Designing an antibody against an Alteromonadales glutaredoxin

The target glutaredoxin: MKLIRFLLGKLILLANAVFKPKKISRSLDAQQQIDKATAALTLFQYPACPFCVKVRRQMYRQQLNIRLENAKQANVAATLTEQGGKLQVPCLRIEQGGQEQWLYESGDIIKYLQQHYA

The starting antibody Fv: VH: EVQLVQSGAELKKPGESLKISCKASGYNFSFGSIVWVRQMPGEGLEWMGSILVLIDTIRYSLSFEGRVTFSVDKSTTTAYLQWSSLKVSDSAIYYCARRSLRPGMRSKLDPWGQGTLVTVSS VL: DIVMTQSPSSLSASVGDRVTITCRASQSIGNYLNWYQQKPGKAPKVLIYAASNLQSGIPSRFSGSGSGSHFTLTISSLQPEDFATYYCQESDSSYPVTFGQGTKVEIK

Structure prediction before any mutation:
């Protein structure tokens, strides 16, 4: 059981490394503005989770340098559960104006990134 | 204070169009979903669909898909429920409610609007 | 989609009675269940969230229990203002909202 999951995780990571999506490019100034705008974002994820990989691939396409937190770590899992409301990945934390919101579901996260940071 | 204030009662004839509103205040309108609920006379609560305002994503219940249209205006923090052609069977009370973007323990419907009575009679 | 089934559909009870209403989900939903009270002519209001957490301002005679697919709302000593219709609602997913059919609590 554990060996099968480990091997599937390795396959996912290998496929992701081999089949990288196309990425956009920006001027240095435009990239600095995007990096400032996304500094308030954090993606809670597992490295080999297929839905998390899907989100990270979208971040690569859009060249978004969003902070990643590994929810396999106990303190990160506790933060996600207590503040986000559910231990589920991927989850994007969005901080704005002294408030925060927690966006679950990879499809919703990808749509948010596409709409706000194209 | 978080509030949802709905537009007033409507008396309409079959075939007419209608757009009712739900004005939100007291919170960041993008932080949460707006949920529409129908209650037919003497009946229970029936989910019509939801708008995830942050990303303009709409999910309709199968019973209502193609029969109503949801929309939002972020500049006025208002959600809308719209019919292109009303039927007598659309006579009901329609509620809007806020749902948090956090699934799980805190994903309750709070607050609710006061309801909009829609009466469709020939 | 998840189907929520309440039992009973209605009940008659006297002031002071202990009232129990059950809600059953067609699949496991963890503790992602809310309870609402609705009085005639009024919008619903939340009583209990996440199966067992009492909403602020709700009297302690209301309690919720259960997890998985079987949930219970209990009113320990029924008061005159508690004659209403009660709904359970699953809250496990980001979009669908599924209500039970309701339980009407009437004066005996």
């Amino acid at each position: 059981m554990k060996l099968i999951r480990f091997l599937l995780g390795k396959l996912i990571l290998l496929a992701n490394a081999v089949f990288k999506p196309k990425k956009i490019s920006r001027s240095l100034d435009a990239q600095q503005q995007i990096d400032k705008a996304t500094a308030a974002l954090t993606l809670f994820q597992y490295p080999a989770c297929p839905f998390c990989v899907k989100v990270r691939r979208q971040m690569y396409r859009q060249q978004l340098n969003i902070r990643l937190e590994n929810a396999k770590q106990a303190n990160v899992a506790a933060t996600l559960t207590e503040q986000g409301g559910k231990l589920q990945v991927p989850c994007l934390r969005i901080e704005q104006g002294g408030q925060e919101q927690w966006l679950y579901e990879s499809g919703d996260i990808i749509k948010y990134l596409q709409q706000h940071y194209a | 204070e978080v509030q949802l204030v709905q537009s007033g009662a409507e008396l309409k004839k079959p075939g007419e169009s209608l757009k009712i509103s739900c004005k939100a205040s007291g919170y960041n309108f993008s932080f949460g979903s707006i949920v529409w609920v129908r209650q037919m006379p003497g009946e229970g609560l029936e989910w019509m669909g939801s708008i995830l305002v942050l990303i303009d994503t709409i999910r309709y219940s199968l019973s209502f898909e193609g029969r109503v249209t949801f929309s939002v205006d972020k500049s006025t923090t208002t959600a809308y429920l719209q019919w292109s052609s009303l039927k007598v069977s659309d006579s009901a009370i329609y509620y809007c409610a806020r749902r948090s973007l956090r699934p799980g323990m805190r994903s309750k419907l709070d607050p609710w609007g006061q309801g909009t009575l829609v009466t469709v009679s020939s | 989609d998840i189907v929520m089934t309440q039992s009973p559909s209605s009940l008659s009870a006297s002031v002071g009675d202990r009232v129990t209403i059950t809600c059953r989900a067609s699949q496991s939903i963890g503790n992602y269940l809310n309870w609402y009270q609705q009085k005639p002519g009024k919008a619903p209001k939340v009583l209990i969230y996440a199966a067992s957490n009492l909403q602020s301002g709700i009297p302690s005679r209301f309690s919720g229990s259960g997890s998985g697919s079987h949930f219970t709302l209990t009113i320990s000593s029924l008061q005159p203002e508690d004659f209403a219709t009660y709904y359970c609602q699953e809250s496990d997913s980001s979009y669908p909202v599924t209500f039970g059919q309701g339980t009407k609590v009437e004066i005996k």

The target site spans helical residues in T81–G84 and D108–H116, strand residues in I94–L103, and loop residues G85, K86, Y104 and E105. Numbering runs sequentially along each chain. All structures and binding effects here are computed, not observed. Each candidate is compared with the working design, the best so far.

If we introduce I to T at heavy-chain position 55, should we expect improvement? The isoleucine packs against target D108, K111 and Y112, and its backbone hydrogen-bonds to Q115.

Result: No, expect a steep decline, with no reliable pose. Smaller, more polar threonine probably covers this helix poorly.

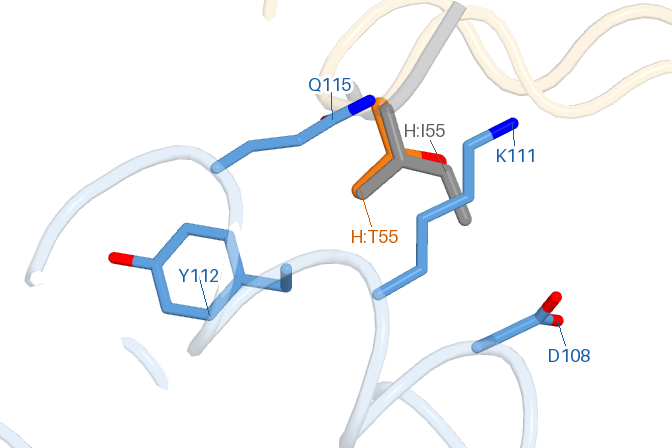
Heavy-chain I to T at 55 near target D108, K111, Y112 and Q115, with the old side chain gray, the new orange and the target blue. Only one of the repeated predictions is pictured each time, with dashes for its possible hydrogen bonds; the text goes by what most predictions agree on, which may be fewer bonds.

Is L to N at heavy-chain position 54, with Y to W at light-chain position 95, an improvement? The leucine touches target Q101, L103 and Y112; the tyrosine contacts and hydrogen-bonds to D108.

Result: No, a predicted step backward, with an uncertain pose. Losing either nonpolar surface or the tyrosine hydroxyl could be responsible.

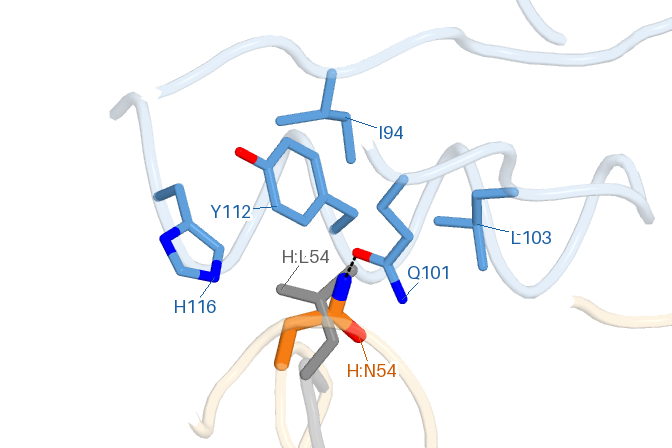
Heavy-chain L to N at 54 near target Q101, L103 and Y112.

Would I to L at heavy-chain position 55, with S to R at light-chain position 94, help engagement? The isoleucine rests on the target helix; the serine grazes target E105.

Result: No, it should hinder engagement, and no dependable pose emerges. Isoleucine's branching may matter, though the arginine could also be responsible.

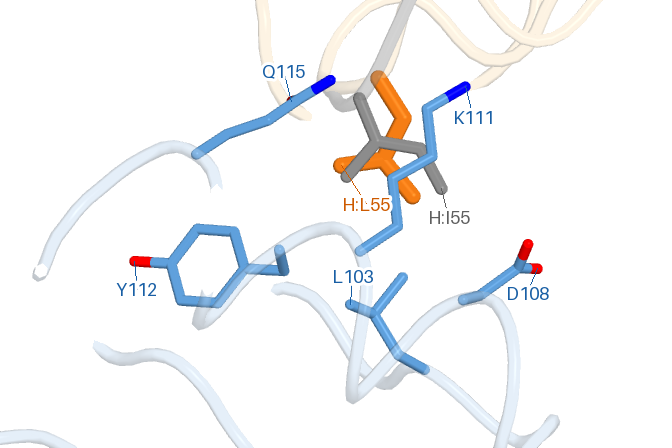
Heavy-chain I to L at 55 near target D108, K111 and Y112.

Should we expect a gain from I to E at heavy-chain position 55, which lies against target D108, K111 and Y112?

Result: No, expect a large decline and an unresolved pose. Glutamate probably puts a poorly tolerated charge into a packed spot beside target D108.

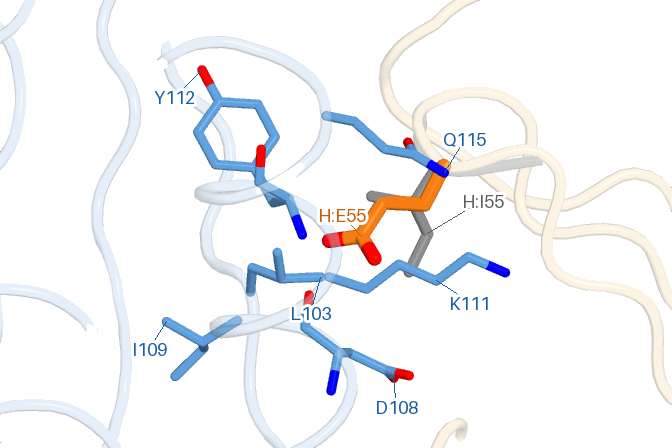
Heavy-chain I to E at 55, overlaid on the earlier pose, near target D108 and K111.

Is R to M at heavy-chain position 102 an improvement? The arginine has no consistent target contact.

Result: No, it is predicted to be worse, without a trustworthy pose. The contacts do not explain why.

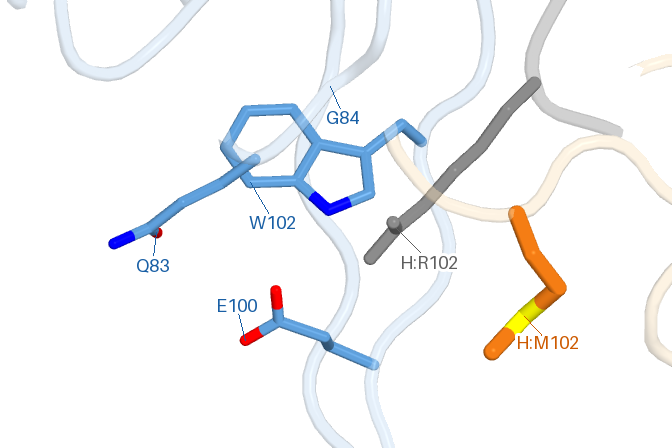
Heavy-chain R to M at 102, overlaid on the earlier pose, near target E100 and W102.

Would heavy-chain N to Y at position 28 and I to Y at position 55 help? The asparagine brushes target Q96 and Q99; the isoleucine meets the helix around Y112.

Result: No, they should greatly hinder engagement, leaving the pose uncertain. A ring may be too bulky at 55, but the two effects cannot be separated.

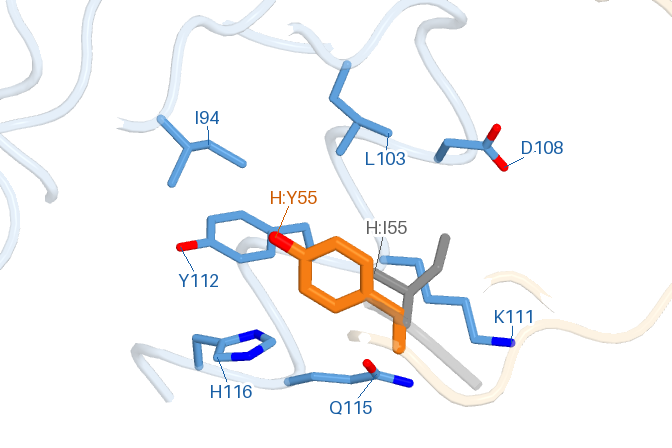
Heavy-chain I to Y at 55, overlaid on the earlier pose, near target K111 and Y112.

If we introduce L to H at heavy-chain position 54, should binding improve? The leucine nestles against target Q101, L103 and Y112.

Result: No, expect a sharp decline, with no settled pose. This partly hydrophobic patch likely prefers an aliphatic side chain to a polar ring.

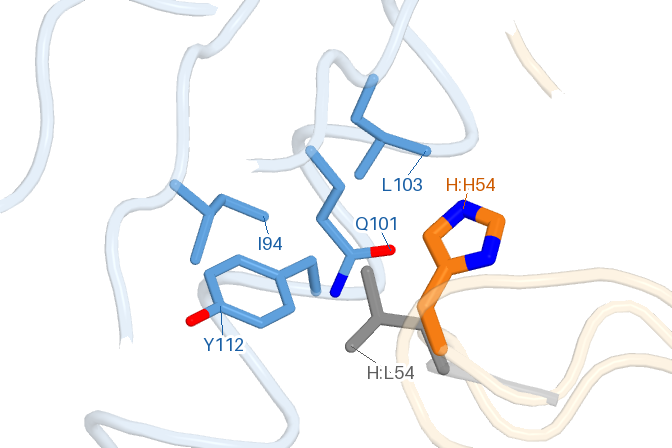
Heavy-chain L to H at 54, overlaid on the earlier pose, near target L103 and Y112.

Is P to I at heavy-chain position 103, with D to Y at light-chain position 92, an improvement? The proline touches target K86 and Y104; the aspartate makes a salt bridge and backbone hydrogen bond with K86.

Result: No, it is predicted to be on par, and is not kept. Isoleucine retains proline's contacts. Tyrosine keeps the backbone bond and packs against target K86, perhaps offsetting the lost salt bridge.

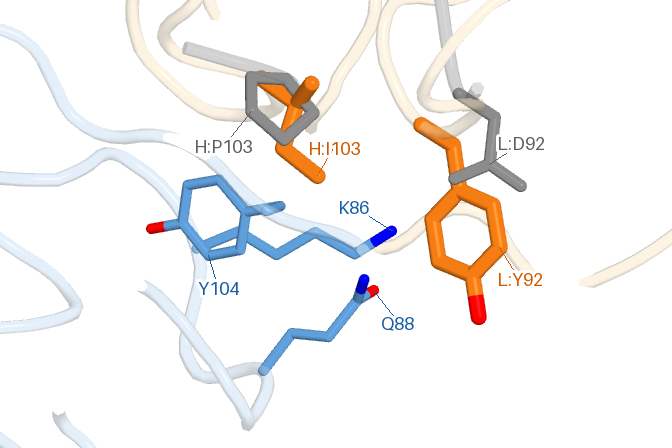
Heavy-chain P to I at 103 and light-chain D to Y at 92 near target K86 and Y104.

Would I to Y at heavy-chain position 55, with Y to E at light-chain position 32, help? The isoleucine contacts the target helix; the tyrosine leans on target K86.

Result: No, engagement should suffer greatly, and the pose is unreliable. Tyrosine at 55 again accompanies a large drop, suggesting poor fit, though glutamate may contribute.

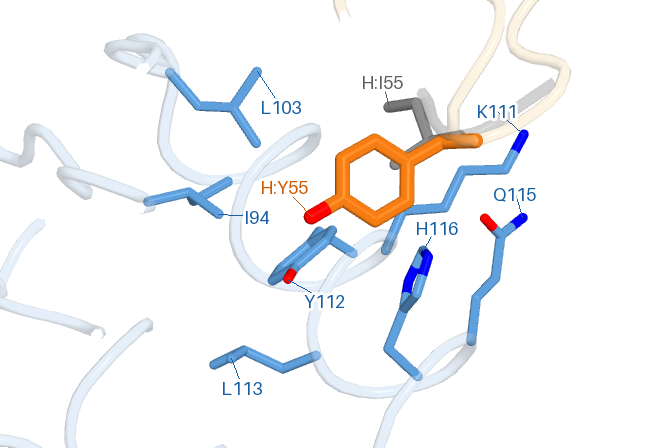
Heavy-chain I to Y at 55, overlaid on the earlier pose, near target Y112 and Q115.

Should we expect improvement from I to R at heavy-chain position 55, currently against target D108, K111 and Y112?

Result: No, expect a large decline, with no convincing pose. Neither charge does well here, suggesting a need for compact nonpolar packing. The starting antibody remains the working design.

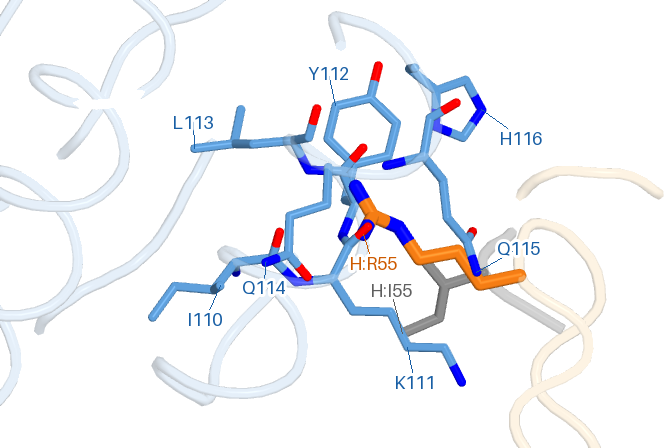
Heavy-chain I to R at 55, overlaid on the earlier pose, near target K111 and Y112.

Are heavy-chain N to Y at position 28 and P to G at position 103 an improvement? The asparagine skims target Q96 and Q99; the proline contacts K86 and Y104.

Result: Yes, a predicted improvement, and both enter the working design. Tyrosine packs against the two glutamines, while glycine forms a backbone-to-backbone hydrogen bond with target G84. Broader packing and a freer loop, with the amide hydrogen proline lacks, could each contribute.

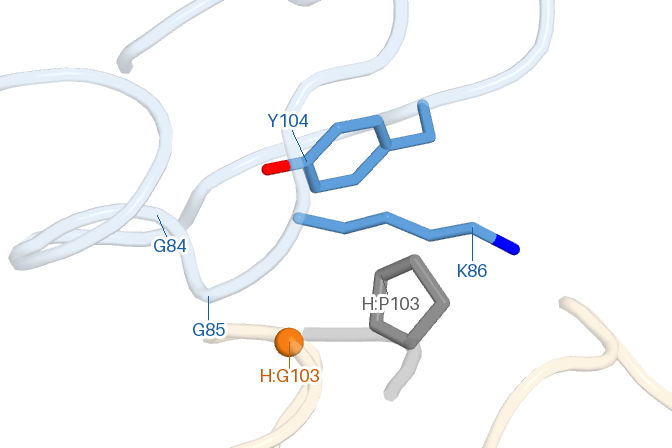
Heavy-chain P to G at 103 near target G84, G85, K86 and Y104.

Would heavy-chain Y to Q at position 28 and T to D at position 57 help? The tyrosine covers target Q96 and Q99; the threonine hydrogen-bonds to K111.

Result: No, they should hinder engagement. Glutamine hydrogen-bonds to target Q96 but loses the ring's packing. Aspartate forms a salt bridge with target K111 yet lies near D108, where repulsion may outweigh the gain.

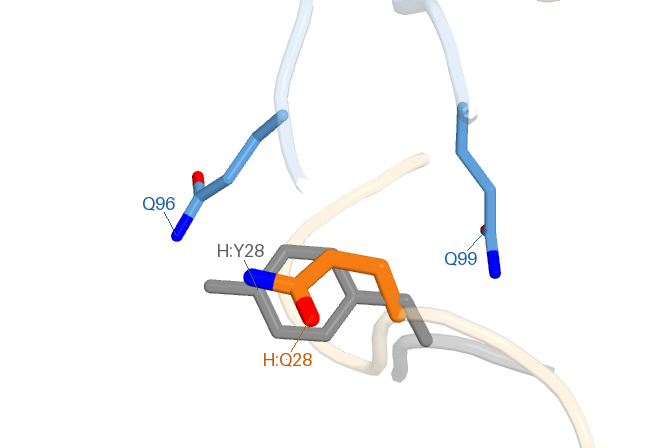
Heavy-chain Y to Q at 28 near target Q96 and Q99.

If we introduce heavy-chain F to S at position 31 and T to A at position 57, should binding improve? The phenylalanine spans target I94, Q96 and Q99–Q101; the threonine bonds to K111.

Result: No, expect a decline. Serine only grazes target Q101, and alanine hardly reaches D108 and K111. Lost packing, the lost hydrogen bond, or both probably explain it.

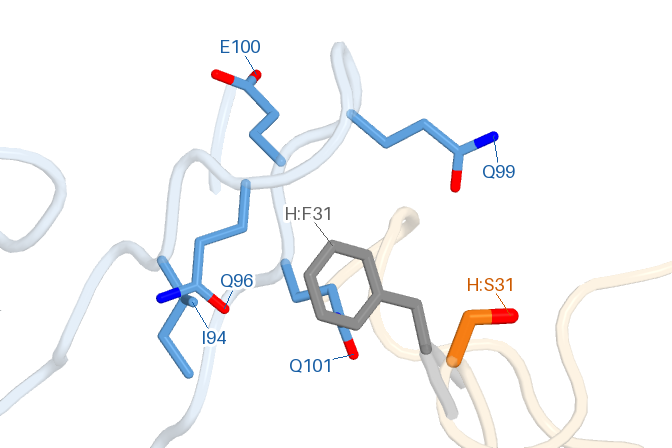
Heavy-chain F to S at 31 near target I94, Q96 and Q99–Q101.

Is L to I at heavy-chain position 54, with S to Y at light-chain position 94, an improvement? The leucine touches target Q101 and Y112; the serine now contacts and hydrogen-bonds to E105.

Result: Yes, a predicted step forward, and both are kept. Isoleucine preserves leucine's contacts. Tyrosine packs against target Y104 and E105 and hydrogen-bonds to D108 and the Y104 backbone. That wider reach may help, though neither replacement is tested alone.

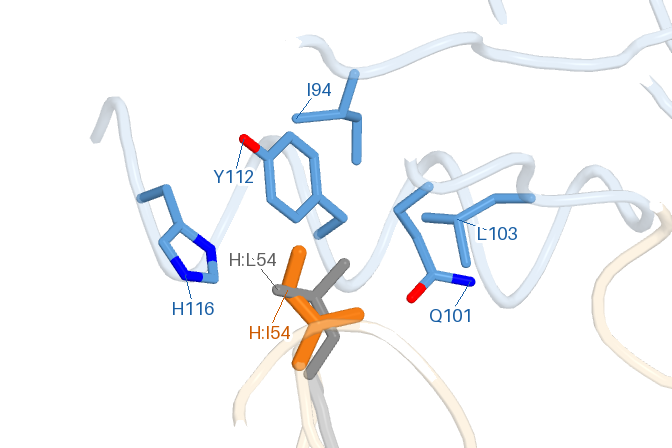
Heavy-chain L to I at 54 near target Q101, L103 and Y112.

Would G to N at heavy-chain position 32, with Y to D at light-chain position 94, help? The glycine backbone hydrogen-bonds to target Q101; the tyrosine engages Y104, E105 and D108.

Result: No, it should severely hinder engagement. Neither new residue holds a steady contact, and heavy-chain F31 loses target I94, although heavy-chain R59 gains a salt bridge to D108 and R106 meets Y104. Asparagine may crowd the target strand, and its acidic residues may repel aspartate.

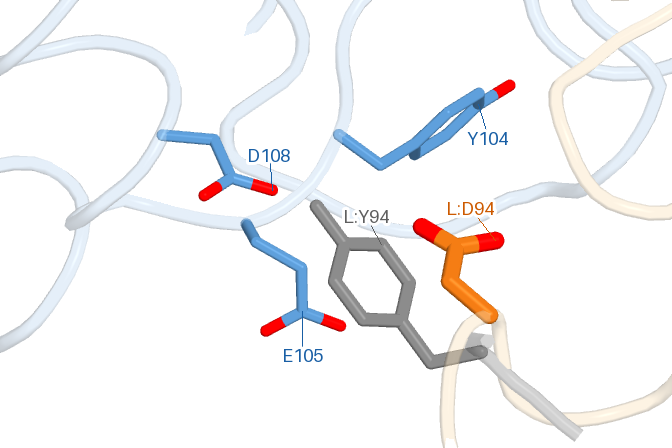
Light-chain Y to D at 94 near target Y104, E105 and D108.

Should we expect a gain from L to A at heavy-chain position 101? The leucine only lightly touches target E100, Q101 and W102.

Result: Yes, improvement is expected, and alanine joins the working design. It packs against target Q101 and makes a backbone-to-backbone hydrogen bond with W102. Heavy-chain M105 gains target T81, while heavy-chain R106 gains G85 and a bond to the E82 backbone. The smaller side chain probably lets the loop settle closer.

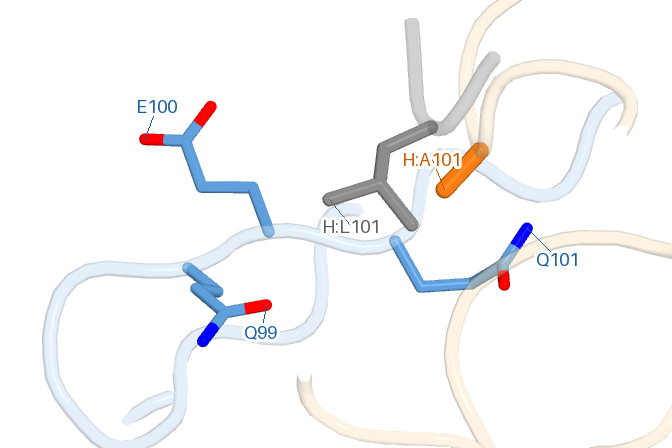
Heavy-chain L to A at 101 near target Q99, E100 and Q101.

Is R to K at heavy-chain position 106, with Y to N at light-chain position 94, an improvement? The arginine touches target G85 and bonds to the E82 backbone; the tyrosine contacts Y104, E105 and D108, hydrogen-bonding to the last.

Result: No, it is predicted to be on par, and is not kept. Lysine retains only target G85, asparagine bonds to the Y104 backbone, and heavy-chain I54 loses target Q101. The thinner contacts do not explain the tie, which suggests neither original side chain is indispensable.

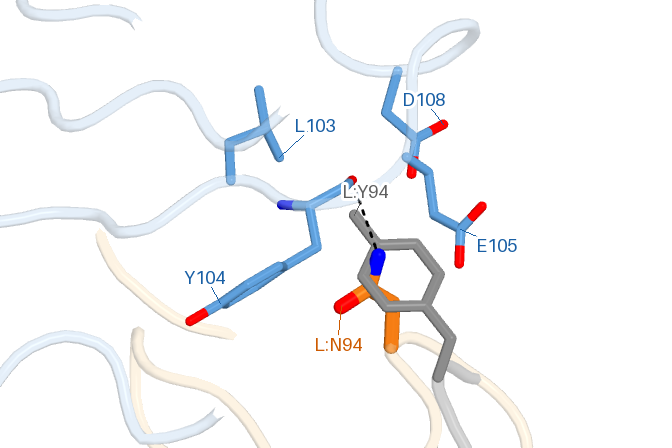
Light-chain Y to N at 94 near target Y104, E105 and D108.

The best design overall is: VH: EVQLVQSGAELKKPGESLKISCKASGYYFSFGSIVWVRQMPGEGLEWMGSILVIIDTIRYSLSFEGRVTFSVDKSTTTAYLQWSSLKVSDSAIYYCARRSARGGMRSKLDPWGQGTLVTVSS VL: DIVMTQSPSSLSASVGDRVTITCRASQSIGNYLNWYQQKPGKAPKVLIYAASNLQSGIPSRFSGSGSGSHFTLTISSLQPEDFATYYCQESDSYYPVTFGQGTKVEIK

It carries heavy-chain Y28, I54, A101 and G103 and light-chain Y94. It is predicted to bind far better than the start, with a confidently modelled interface. Heavy-chain R102 now forms a salt bridge with target E100, packs against W102 and bonds to the Q83 backbone.

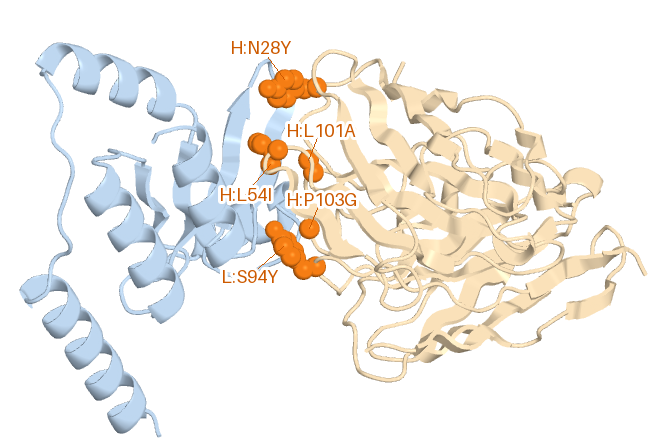
The final complex, target pale blue and binder pale orange, with changed side chains as orange spheres.

Against the target's helix and neighboring strand, the predictions favor aliphatic residues: isoleucine at heavy-chain 55, and isoleucine or leucine at 54. Aromatics at heavy-chain 28 and 31 suit the glutamine-rich strands. Small heavy-chain residues at 32, 101 and 103 make backbone hydrogen bonds, with arginine retained at 102. Neutral hydrogen-bonding side chains at heavy-chain 57 and light-chain 94 and 95 suit the surface around target D108 and K111, while light-chain Y32 and aspartate or tyrosine at 92 hold target K86. The predictions argue most clearly against polar, charged or ring-bearing side chains at heavy-chain 55 and histidine at 54. Paired replacements also caution against acids near target E105 and D108, and against shrinking the heavy-chain aromatics.